# Fifteen Stops on an Antibody Interface: Single-Stranded DNA-Binding Protein from Crocinitomicaceae

The target is the single-stranded DNA-binding protein from Crocinitomicaceae, possibly one domain of it: MNTVHNSVNLIGRTGINPVIRTFTNGVKLAKFSLATNETIFDPNGKTIKTQWHNLVAWGKKAELIEKYVKKGQMIAVEGKLINKVLTDLNGKKSKLTQIQVDEILLINQQLKHA

The starting binder is an antibody Fv with a heavy chain (HC) and a light chain (LC), each numbered sequentially as shown: VH: DVQLQESGPSLVKPSQTLSLTCSVTGDSIARKFSSWIRKFPGNRLEYMGYVVLKSVVNYNPSLKSRISITRDTSKNQYYLDLNSVTTEDTATYYCANLQYGYWGQGTLVTVSA VL: DIVLTQSPATLSVTPGNSVSLSCRASQSARNDLHWYQQKSHESPRLLIKFATTRVSGIPSRFSGSGSGTDFTLSINSVETEDFGMYFCQQFYDISLTFGGGTKLEIK

The two are predicted to dock like this:
């Protein structure tokens, strides 16, 4: 269960269809982006700022994302921040911040019913 | 059949916290939106907020500093706490599953000295 | 927030005639707009979901149209049971909003 140590809660819309990678041991990885909007207020009015987040999901969550999540889908996520260090062919290091998904719910998928 | 039922006080004094419970039968709240809406005198509806998953919430910005929505999936209940109420918070309060259009019957809460 | 403006505020109609109720959004809600009916002393009842889809059990005289910023609820041949309040509601933004409502009343 997430606590104060490393916990992320997001509600937003996916940007592109998720990219799925299957490793040799059969484990799946889903990568996708999530947009969250923030309203900025100033003396002249309000502005909507969009933040893009890099999300990753493993295993069973990745399988659900592959099957059900498409571009523009509104989702709720519980997860944690993961910082990765990437090294290119020249040895140059860079950082990538990702959010590892622990729980996901498709918010508007349930509107079809009898 | 799915049913939602609000419960809690009908009279609350200004500056106190309004606390309501929504009891749900006929369906689990675990994978659903658990929302609160209120209707003011004059028939204006106001979205208050929802909770999904364990603790992922969205609140109406006008209420953000005063509202808390929580849930207990083992009791199939979810809750509204509204702090520091004034007479302007007098309204009929509804719990609802807006994904499927299910609403409770509503409970009138009056805020007066 | 996406502000929804409903017009007219009150619409008087003789049973048997047809009416249209307007809902305009301050920014695109795409098709994530829904229509509710609320009669006196009742909870809201979902009529139309996703702008155009009639909910099961709702009479065919109710229909919805529009997308983006302009939406219409149409009631063909209004019946006496149709009088009451009508609200639009959007869920395109994560913070839901309701319109101010249209009161449909007997002329």
């Amino acid at each position: 269960m997430n606590t104060v140590h490393n916990s992320v809660n997001l509600i937003g819309r996916t940007g592109i269809n998720p990219v799925i990678r299957t490793f040799t041991n059969g484990v799946k990885l889903a990568k996708f982006s999530l947009a969250t909007n923030e309203t900025i207020f100033d003396p002249n009015g309000k502005t909507i700022k969009t933040q893009w987040h890099n999300l990753v999901a493993w295993g069973k969550k990745a399988e659900l994302i592959e099957k059900y999540v498409k571009k523009g889908q509104m989702i709720a996520v519980e997860g944690k921040l993961i910082n990765k260090v990437l090294t290119d062919l020249n040895g140059k290091k860079s950082k990538l911040t990702q959010i590892q998904v622990d729980e996901i719910l498709l918010i508007n998928q349930q509107l079809k019913h009898a | 059949d799915v049913q939602l039922q609000e419960s809690g006080p009908s009279l609350v004094k200004p500056s106190q916290t309004l606390s309501l419970t929504c009891s749900v039968t006929g369906d689990s709240i675990a994978r659903k939106f658990s929302s609160w809406i209120r209707k003011f005198p004059g028939n204006r509806l106001e979205y208050m907020g929802y909770v999904v998953l364990k603790s992922v919430v969205n609140y109406n910005p006008s209420l953000k500093s005063r509202i808390s929505i929580t849930r207990d999936t083992s009791k199939n209940q979810y809750y509204l706490d509204l702090n520091s109420v004034t007479t302007e918070d007098t309204a009929t309060y509804y719990c609802a599953n807006l994904q499927y259009g299910y609403w409770g019957q509503g409970t009138l809460v009056t805020v007066s000295a | 927030d996406i502000v929804l403006t409903q017009s007219p505020a009150t619409l008087s109609v003789t049973p048997g005639n047809s009416v249209s109720l307007s809902c305009r959004a301050s920014q695109s809600a795409r098709n994530d707009l829904h229509w509710y009916q609320q009669k006196s002393h009742e909870s809201p009842r979902l009529l139309i979901k996703f702008a155009t889809t009639r909910v099961s059990g709702i009479p065919s005289r109710f229909s919805g149209s529009g997308s983006g910023t302009d939406f219409t609820l149409s009631i063909n041949s209004v019946e006496t049971e149709d009088f009451g309040m009508y609200f639009c509601q959007q869920f395109y933004d994560i913070s839901l909003t309701f319109g101010g409502g249209t009161k449909l009343e007997i002329k």

Every structure and every verdict on binding here is computed; nobody has measured affinity in the lab.

## 1. HC V56→Y with LC Y92→E

Here V56→Y in the HC and Y92→E in the LC are predicted to lower binding, and by a large margin. We leave both out. In the starting design, HC V56 sits in CDR-H2 and packs against the target's N9, I11 and E78. LC Y92, in CDR-L3, packs on the target's R13 and hydrogen-bonds to it through its backbone. The model can't place this variant reliably, so there are no new contacts to read. One plausible reason is size: tyrosine is much bulkier than the valine it replaces. But the swaps come together, and we can't divide the blame.

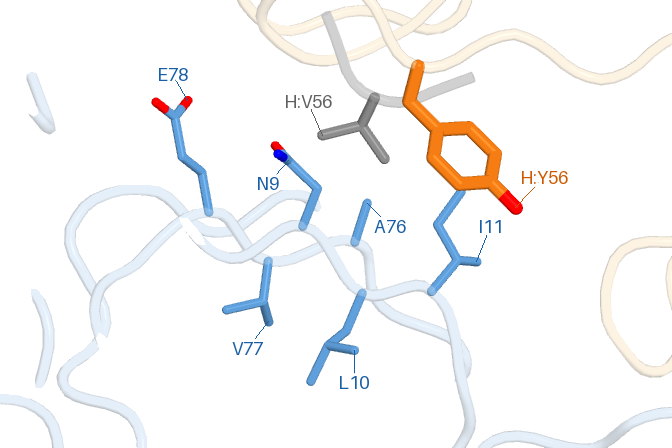
HC V56→Y, old side chain in gray and new one in orange, beside the target's N9, I11 and E78 in blue. These views use one predicted model apiece and draw its polar contacts as dashes; only those that persist from model to model count as bonds in the text.

## 2. HC K54→R with HC V56→I

As a result of K54→R and V56→I, both in CDR-H2 of the HC, predicted affinity increases. Both swaps join the working design. K54 holds the target's E78 through a backbone hydrogen bond, and R54 keeps that bond. I56 still packs on N9, I11 and E78, just as V56 does. Elsewhere, HC R31 now packs on the target's E103, and the side chain of HC Q99 bonds to the backbone of L106. Isoleucine is slightly larger than valine and just as greasy, which may suit this patch, but the pair shares the credit.

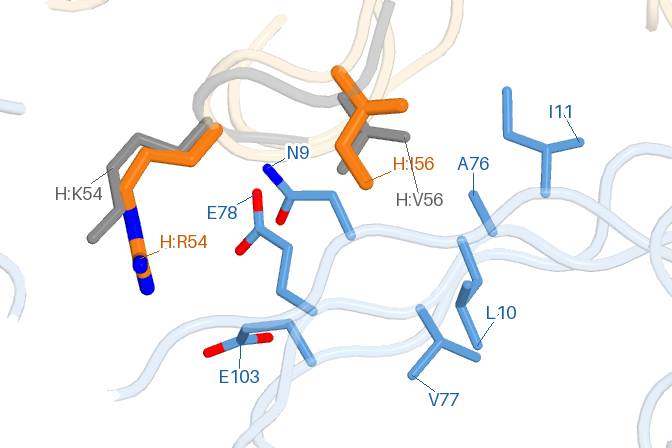
HC V56→I and K54→R beside the target's N9, I11, E78 and E103.

## 3. HC V52→S with LC Q89→T

Following V52→S in the HC and Q89→T in the LC, predicted binding to the target is strongly reduced. The working design stays as it is. HC V52, in CDR-H2, packs on the target's L105 and I107, two hydrophobic residues. LC Q89, in CDR-L3, has no steady contact with the target. Again the variant has no trustworthy modelled placement. Serine is smaller and polar, so it probably offers L105 and I107 less than valine does. That makes V52→S the likelier culprit, though nothing here separates the two.

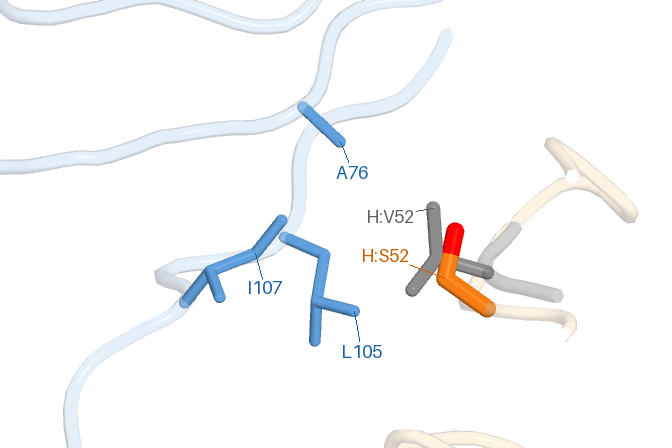
HC V52→S, with the variant laid onto the earlier design's pose, near the target's A76, L105 and I107.

## 4. HC L98→Y

With L98→Y applied in the HC, binding to the target is presumably reduced. This swap is dropped. L98 is in CDR-H3 and makes no steady contact with the target in the working design. Y98 does little more, just grazing I107 and N108. The changes elsewhere are mixed: HC F33 now packs on L105, while HC R31 stops packing on E103 and LC D32 loses its salt bridge with R13. This is a single swap, so the loss belongs to it. The bulkier tyrosine may disturb its neighbours more than it helps.

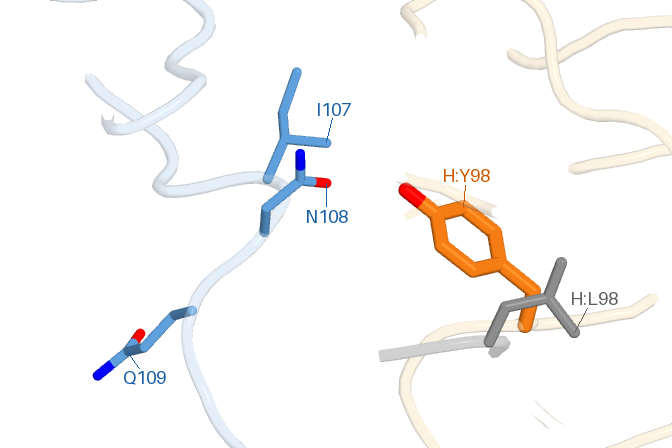
HC L98→Y near the target's I107, N108 and Q109.

## 5. HC R54→H with HC Y102→D

In this model, R54→H and Y102→D, both in the HC, appear to leave the binder no better or worse at binding the target. Neither is carried forward. In CDR-H2, H54 keeps the backbone bond to the target's E78 and adds a side-chain hydrogen bond and packing on it. In CDR-H3, Y102 packs on the target's A114, whereas D102 only brushes K112. HC R31 trades its packing on E103 for a side-chain bond to the backbone of I104, and HC Y100 picks up K112. Gains and losses may simply offset each other.

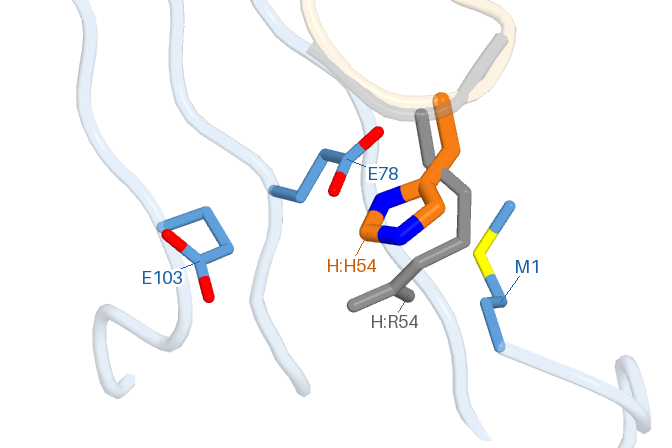
HC R54→H near the target's M1, E78 and E103.

## 6. HC R31→K with HC Y50→I

Here R31→K and Y50→I, both in the HC, are predicted to lower binding. We keep R31 and Y50. R31, in CDR-H1, forms salt bridges with the target's E78 and E103 and packs on E103. K31 keeps only the salt bridge with E103. Y50, in CDR-H2, packs on the target's I11, while I50 has no steady contact. HC I56 gains V77 and LC I94 gains I107, yet the verdict is still worse. Lysine has the right charge for this acidic spot, so charge alone may not be enough, but the swap at position 50 clouds the reading.

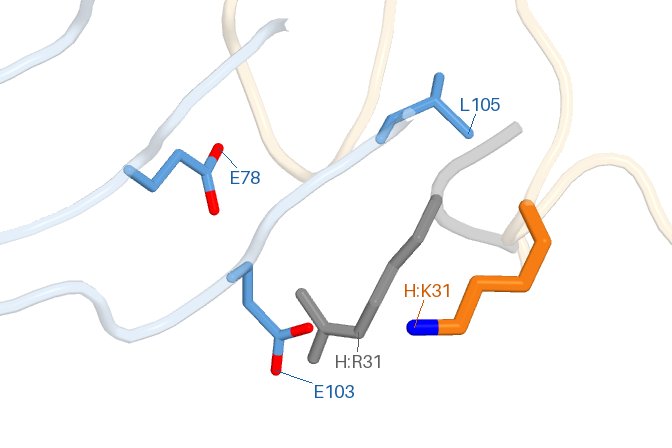
HC R31→K near the target's E78, E103 and L105.

## 7. HC L53→R with HC Y102→F

As a result of L53→R and Y102→F in the HC, predicted affinity decreases sharply. The working design holds. L53 sits in CDR-H2 and packs across a broad patch of the target: A76, V77, E78, E103, I104 and L105. Y102, in CDR-H3, packs on A114. The model finds no dependable placement for the variant. Arginine could in principle attract E78 and E103, but its charge probably sits badly among the hydrophobic residues of that patch. The paired swap at position 102 keeps this an inference.

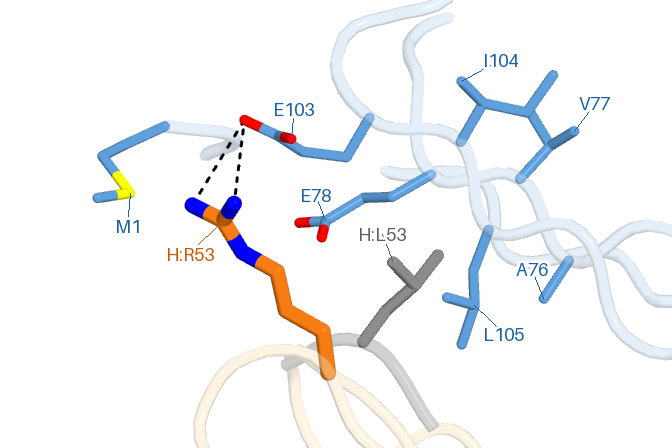
HC L53→R near the target's M1, A76, V77, E78, E103, I104 and L105.

## 8. HC L53→V with LC F50→A

Following L53→V in the HC and F50→A in the LC, predicted binding to the target is reduced. Both swaps are set aside. V53 still packs on the target's A76, E78 and E103, but loses V77, I104 and L105. In CDR-L2, F50 packs on the target's Q109, and A50 has no steady contact. HC R31 also stops packing on E103. Both new side chains are smaller and cover less of the target, which fits the loss without telling us which one matters more.

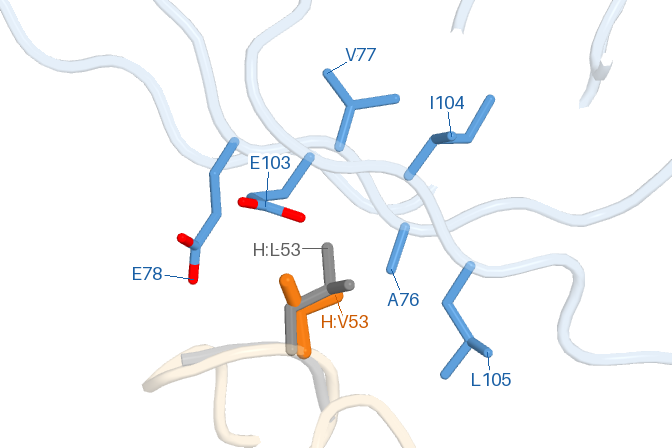
HC L53→V near the target's A76, V77, E78, E103, I104 and L105.

## 9. HC Y102→M with LC F50→L

With Y102→M in the HC and F50→L in the LC applied, predicted binding to the target is maintained. The working design doesn't change. M102 no longer packs on the target's A114, and L50 no longer packs on Q109. The one gain is HC Q99 packing on I107. Two contacts vanish at little predicted cost, so those contacts may be worth little, or the gain at Q99 may make up for them.

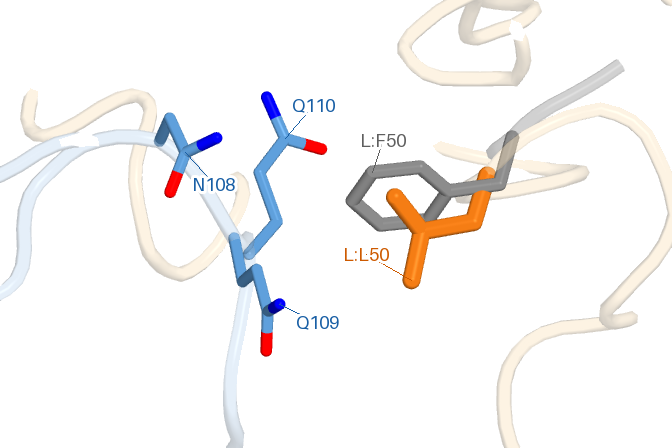
LC F50→L near the target's N108, Q109 and Q110.

## 10. LC F91→N

In this model, F91→N in the LC appears to leave the binder worse at binding the target. F91 stays. It sits in CDR-L3 and packs on the target's I107. N91 gives that up for a backbone hydrogen bond to N108. HC R31 also loses its packing on E103, and LC I94 its packing on M74. This swap stands alone, so the loss is its own: a small polar side chain is probably a poor partner for I107.

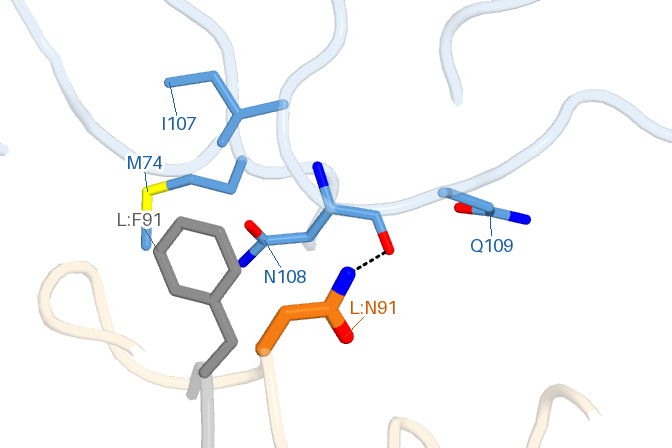
LC F91→N near the target's M74, I107, N108 and Q109.

## 11. HC F33→L with LC D32→Y

Here F33→L in the HC and D32→Y in the LC are predicted to raise binding. Both swaps enter the working design. In CDR-H1, F33 only lightly touches the target's L105 and I107, while L33 packs on I107. In CDR-L1, D32 forms a salt bridge with the target's R13, and Y32 packs on N108 instead. HC Y100 gains Q110, and HC R31 loses its packing on E103. The firmer hydrophobic contact at I107 may help, and the salt bridge with R13 seems replaceable. The two swaps share the credit.

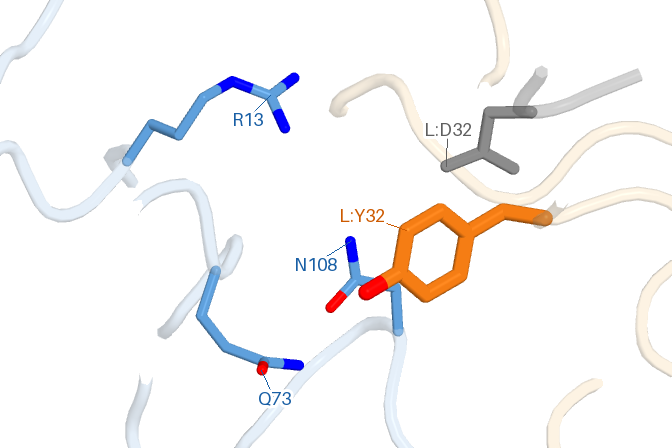
LC D32→Y near the target's R13, Q73 and N108.

## 12. HC L33→G with LC Y92→F

As a result of L33→G in the HC and Y92→F in the LC, predicted affinity decreases. Neither swap is kept. G33 has no side chain to pack on the target's I107 and only skims L105. F92 keeps everything Y92 has at R13: the backbone bond and the packing. HC L98 and Q99 pick up packing on N108 and L105, but Q99 loses its bond to the backbone of L106, Y100 loses Q110, and LC Y32 loses N108. The contacts point towards the glycine, without proving it.

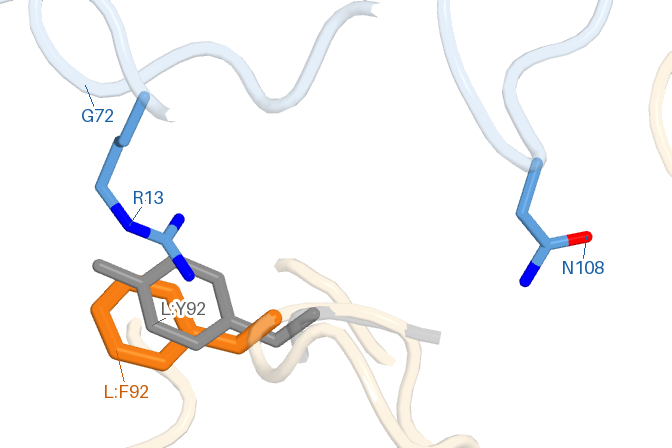
LC Y92→F near the target's R13, G72 and N108.

## 13. HC G101→D

Following G101→D in the HC, predicted binding to the target is enhanced. D101 joins the working design. G101 is in CDR-H3 and makes no steady contact with the target. D101 packs on K112 and forms a salt bridge with it. Nearby, the backbone of HC L98 bonds to Q110, HC Q99 and L111 pair backbone to backbone, and LC H34 packs on Q110. HC Y100 loses its packing on Q110. The swap is alone, so the gain is its own, and a negative charge facing a lysine is a likely reason.

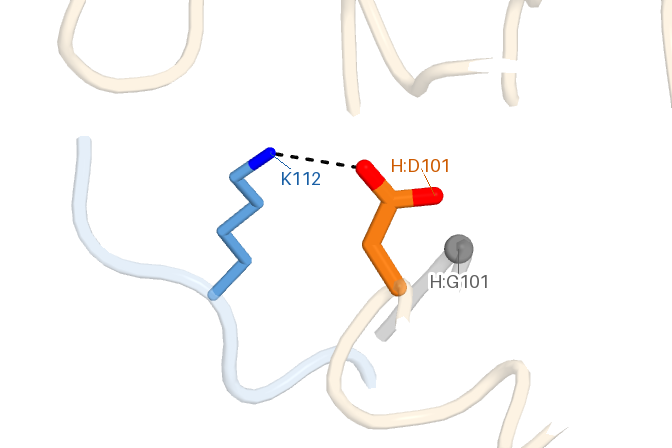
HC G101→D beside the target's K112.

## 14. HC Y100→V

With Y100→V applied in the HC, binding to the target is presumably reduced. Y100 stays. In CDR-H3, it packs on the target's L111, which V100 barely reaches. D101 loses both its packing and its salt bridge with K112, and L98 loses its backbone bond to Q110. LC F91 gains packing on I107 and a backbone bond to N108, but the verdict is still worse. The smaller valine probably gives the loop less to hold on to at L111.

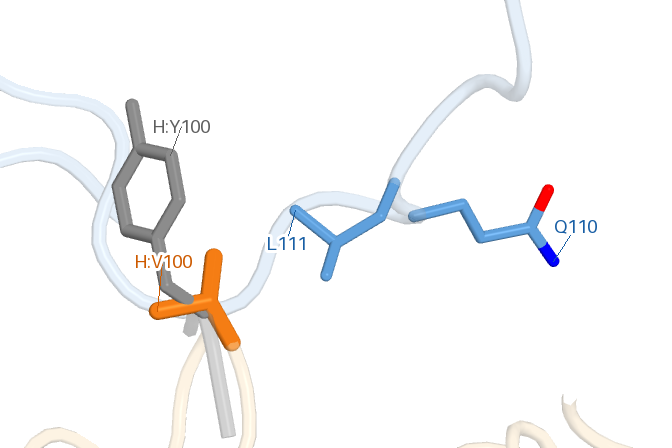
HC Y100→V near the target's Q110 and L111.

## 15. LC S56→T

In this model, S56→T in the LC appears to leave the binder no better or worse at binding the target. S56 stays. It sits in CDR-L2 and pairs with the target's H113, backbone to backbone. T56 keeps that pairing and adds side-chain hydrogen bonds to the backbone of H113 and A114. The contacts don't explain why these extra bonds bring no predicted gain.

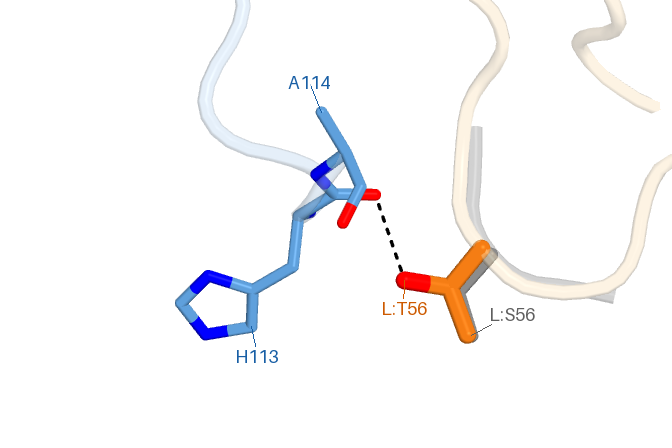
LC S56→T near the target's H113 and A114.

## The design we end on

The best design overall is the working design from variant 13. It carries F33→L, K54→R, V56→I and G101→D in the HC and D32→Y in the LC, and its predicted binding is far better than the start's.

VH: DVQLQESGPSLVKPSQTLSLTCSVTGDSIARKLSSWIRKFPGNRLEYMGYVVLRSIVNYNPSLKSRISITRDTSKNQYYLDLNSVTTEDTATYYCANLQYDYWGQGTLVTVSA VL: DIVLTQSPATLSVTPGNSVSLSCRASQSARNYLHWYQQKSHESPRLLIKFATTRVSGIPSRFSGSGSGTDFTLSINSVETEDFGMYFCQQFYDISLTFGGGTKLEIK

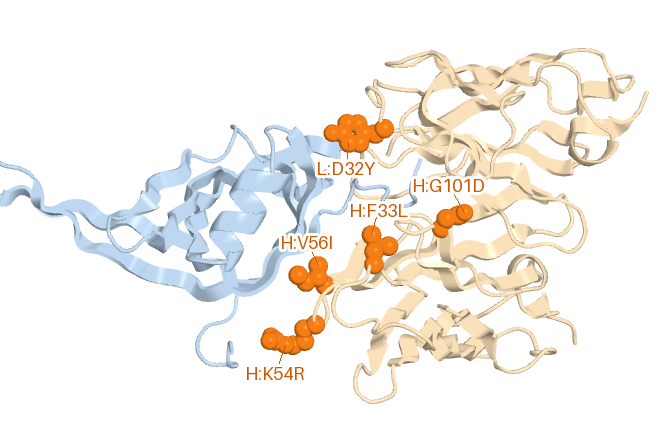
The whole final complex, target in pale blue and binder in pale orange, with the side chains that differ from the start as orange spheres.

## What this target wants from a binder

The predictions favor a hydrophobic core in the HC. Position 53 wants leucine over the target's A76, V77 and L105: arginine and valine both come out worse, though each arrives with a partner. Valine at 52 suits L105 and I107, isoleucine at 56 suits N9 and I11, and leucine at 33 suits I107, again all judged from paired swaps.

Around that core, charge seems to matter. Arginine at HC 31 meets E103, and lysine looks weaker there, though it was tried only alongside Y50→I. Aspartate at HC 101 meets K112, and that gain is isolated. At HC 54, the backbone holds E78, so the side chain seems open to change.

Aromatic residues earn their place at HC 100, over L111, and at LC 91, near I107 to Q109. Single swaps support both. HC 98 favors leucine over tyrosine. Tyrosine at LC 32 works in company with leucine at HC 33. HC 102 and LC 56 look tolerant, and LC 50 accepts leucine in a paired swap.

What the predictions advise against is polar or charged side chains in the hydrophobic core, bulk forced in at HC 56, and trimming side chains that already pack well. They also suggest that an added contact isn't always an added gain.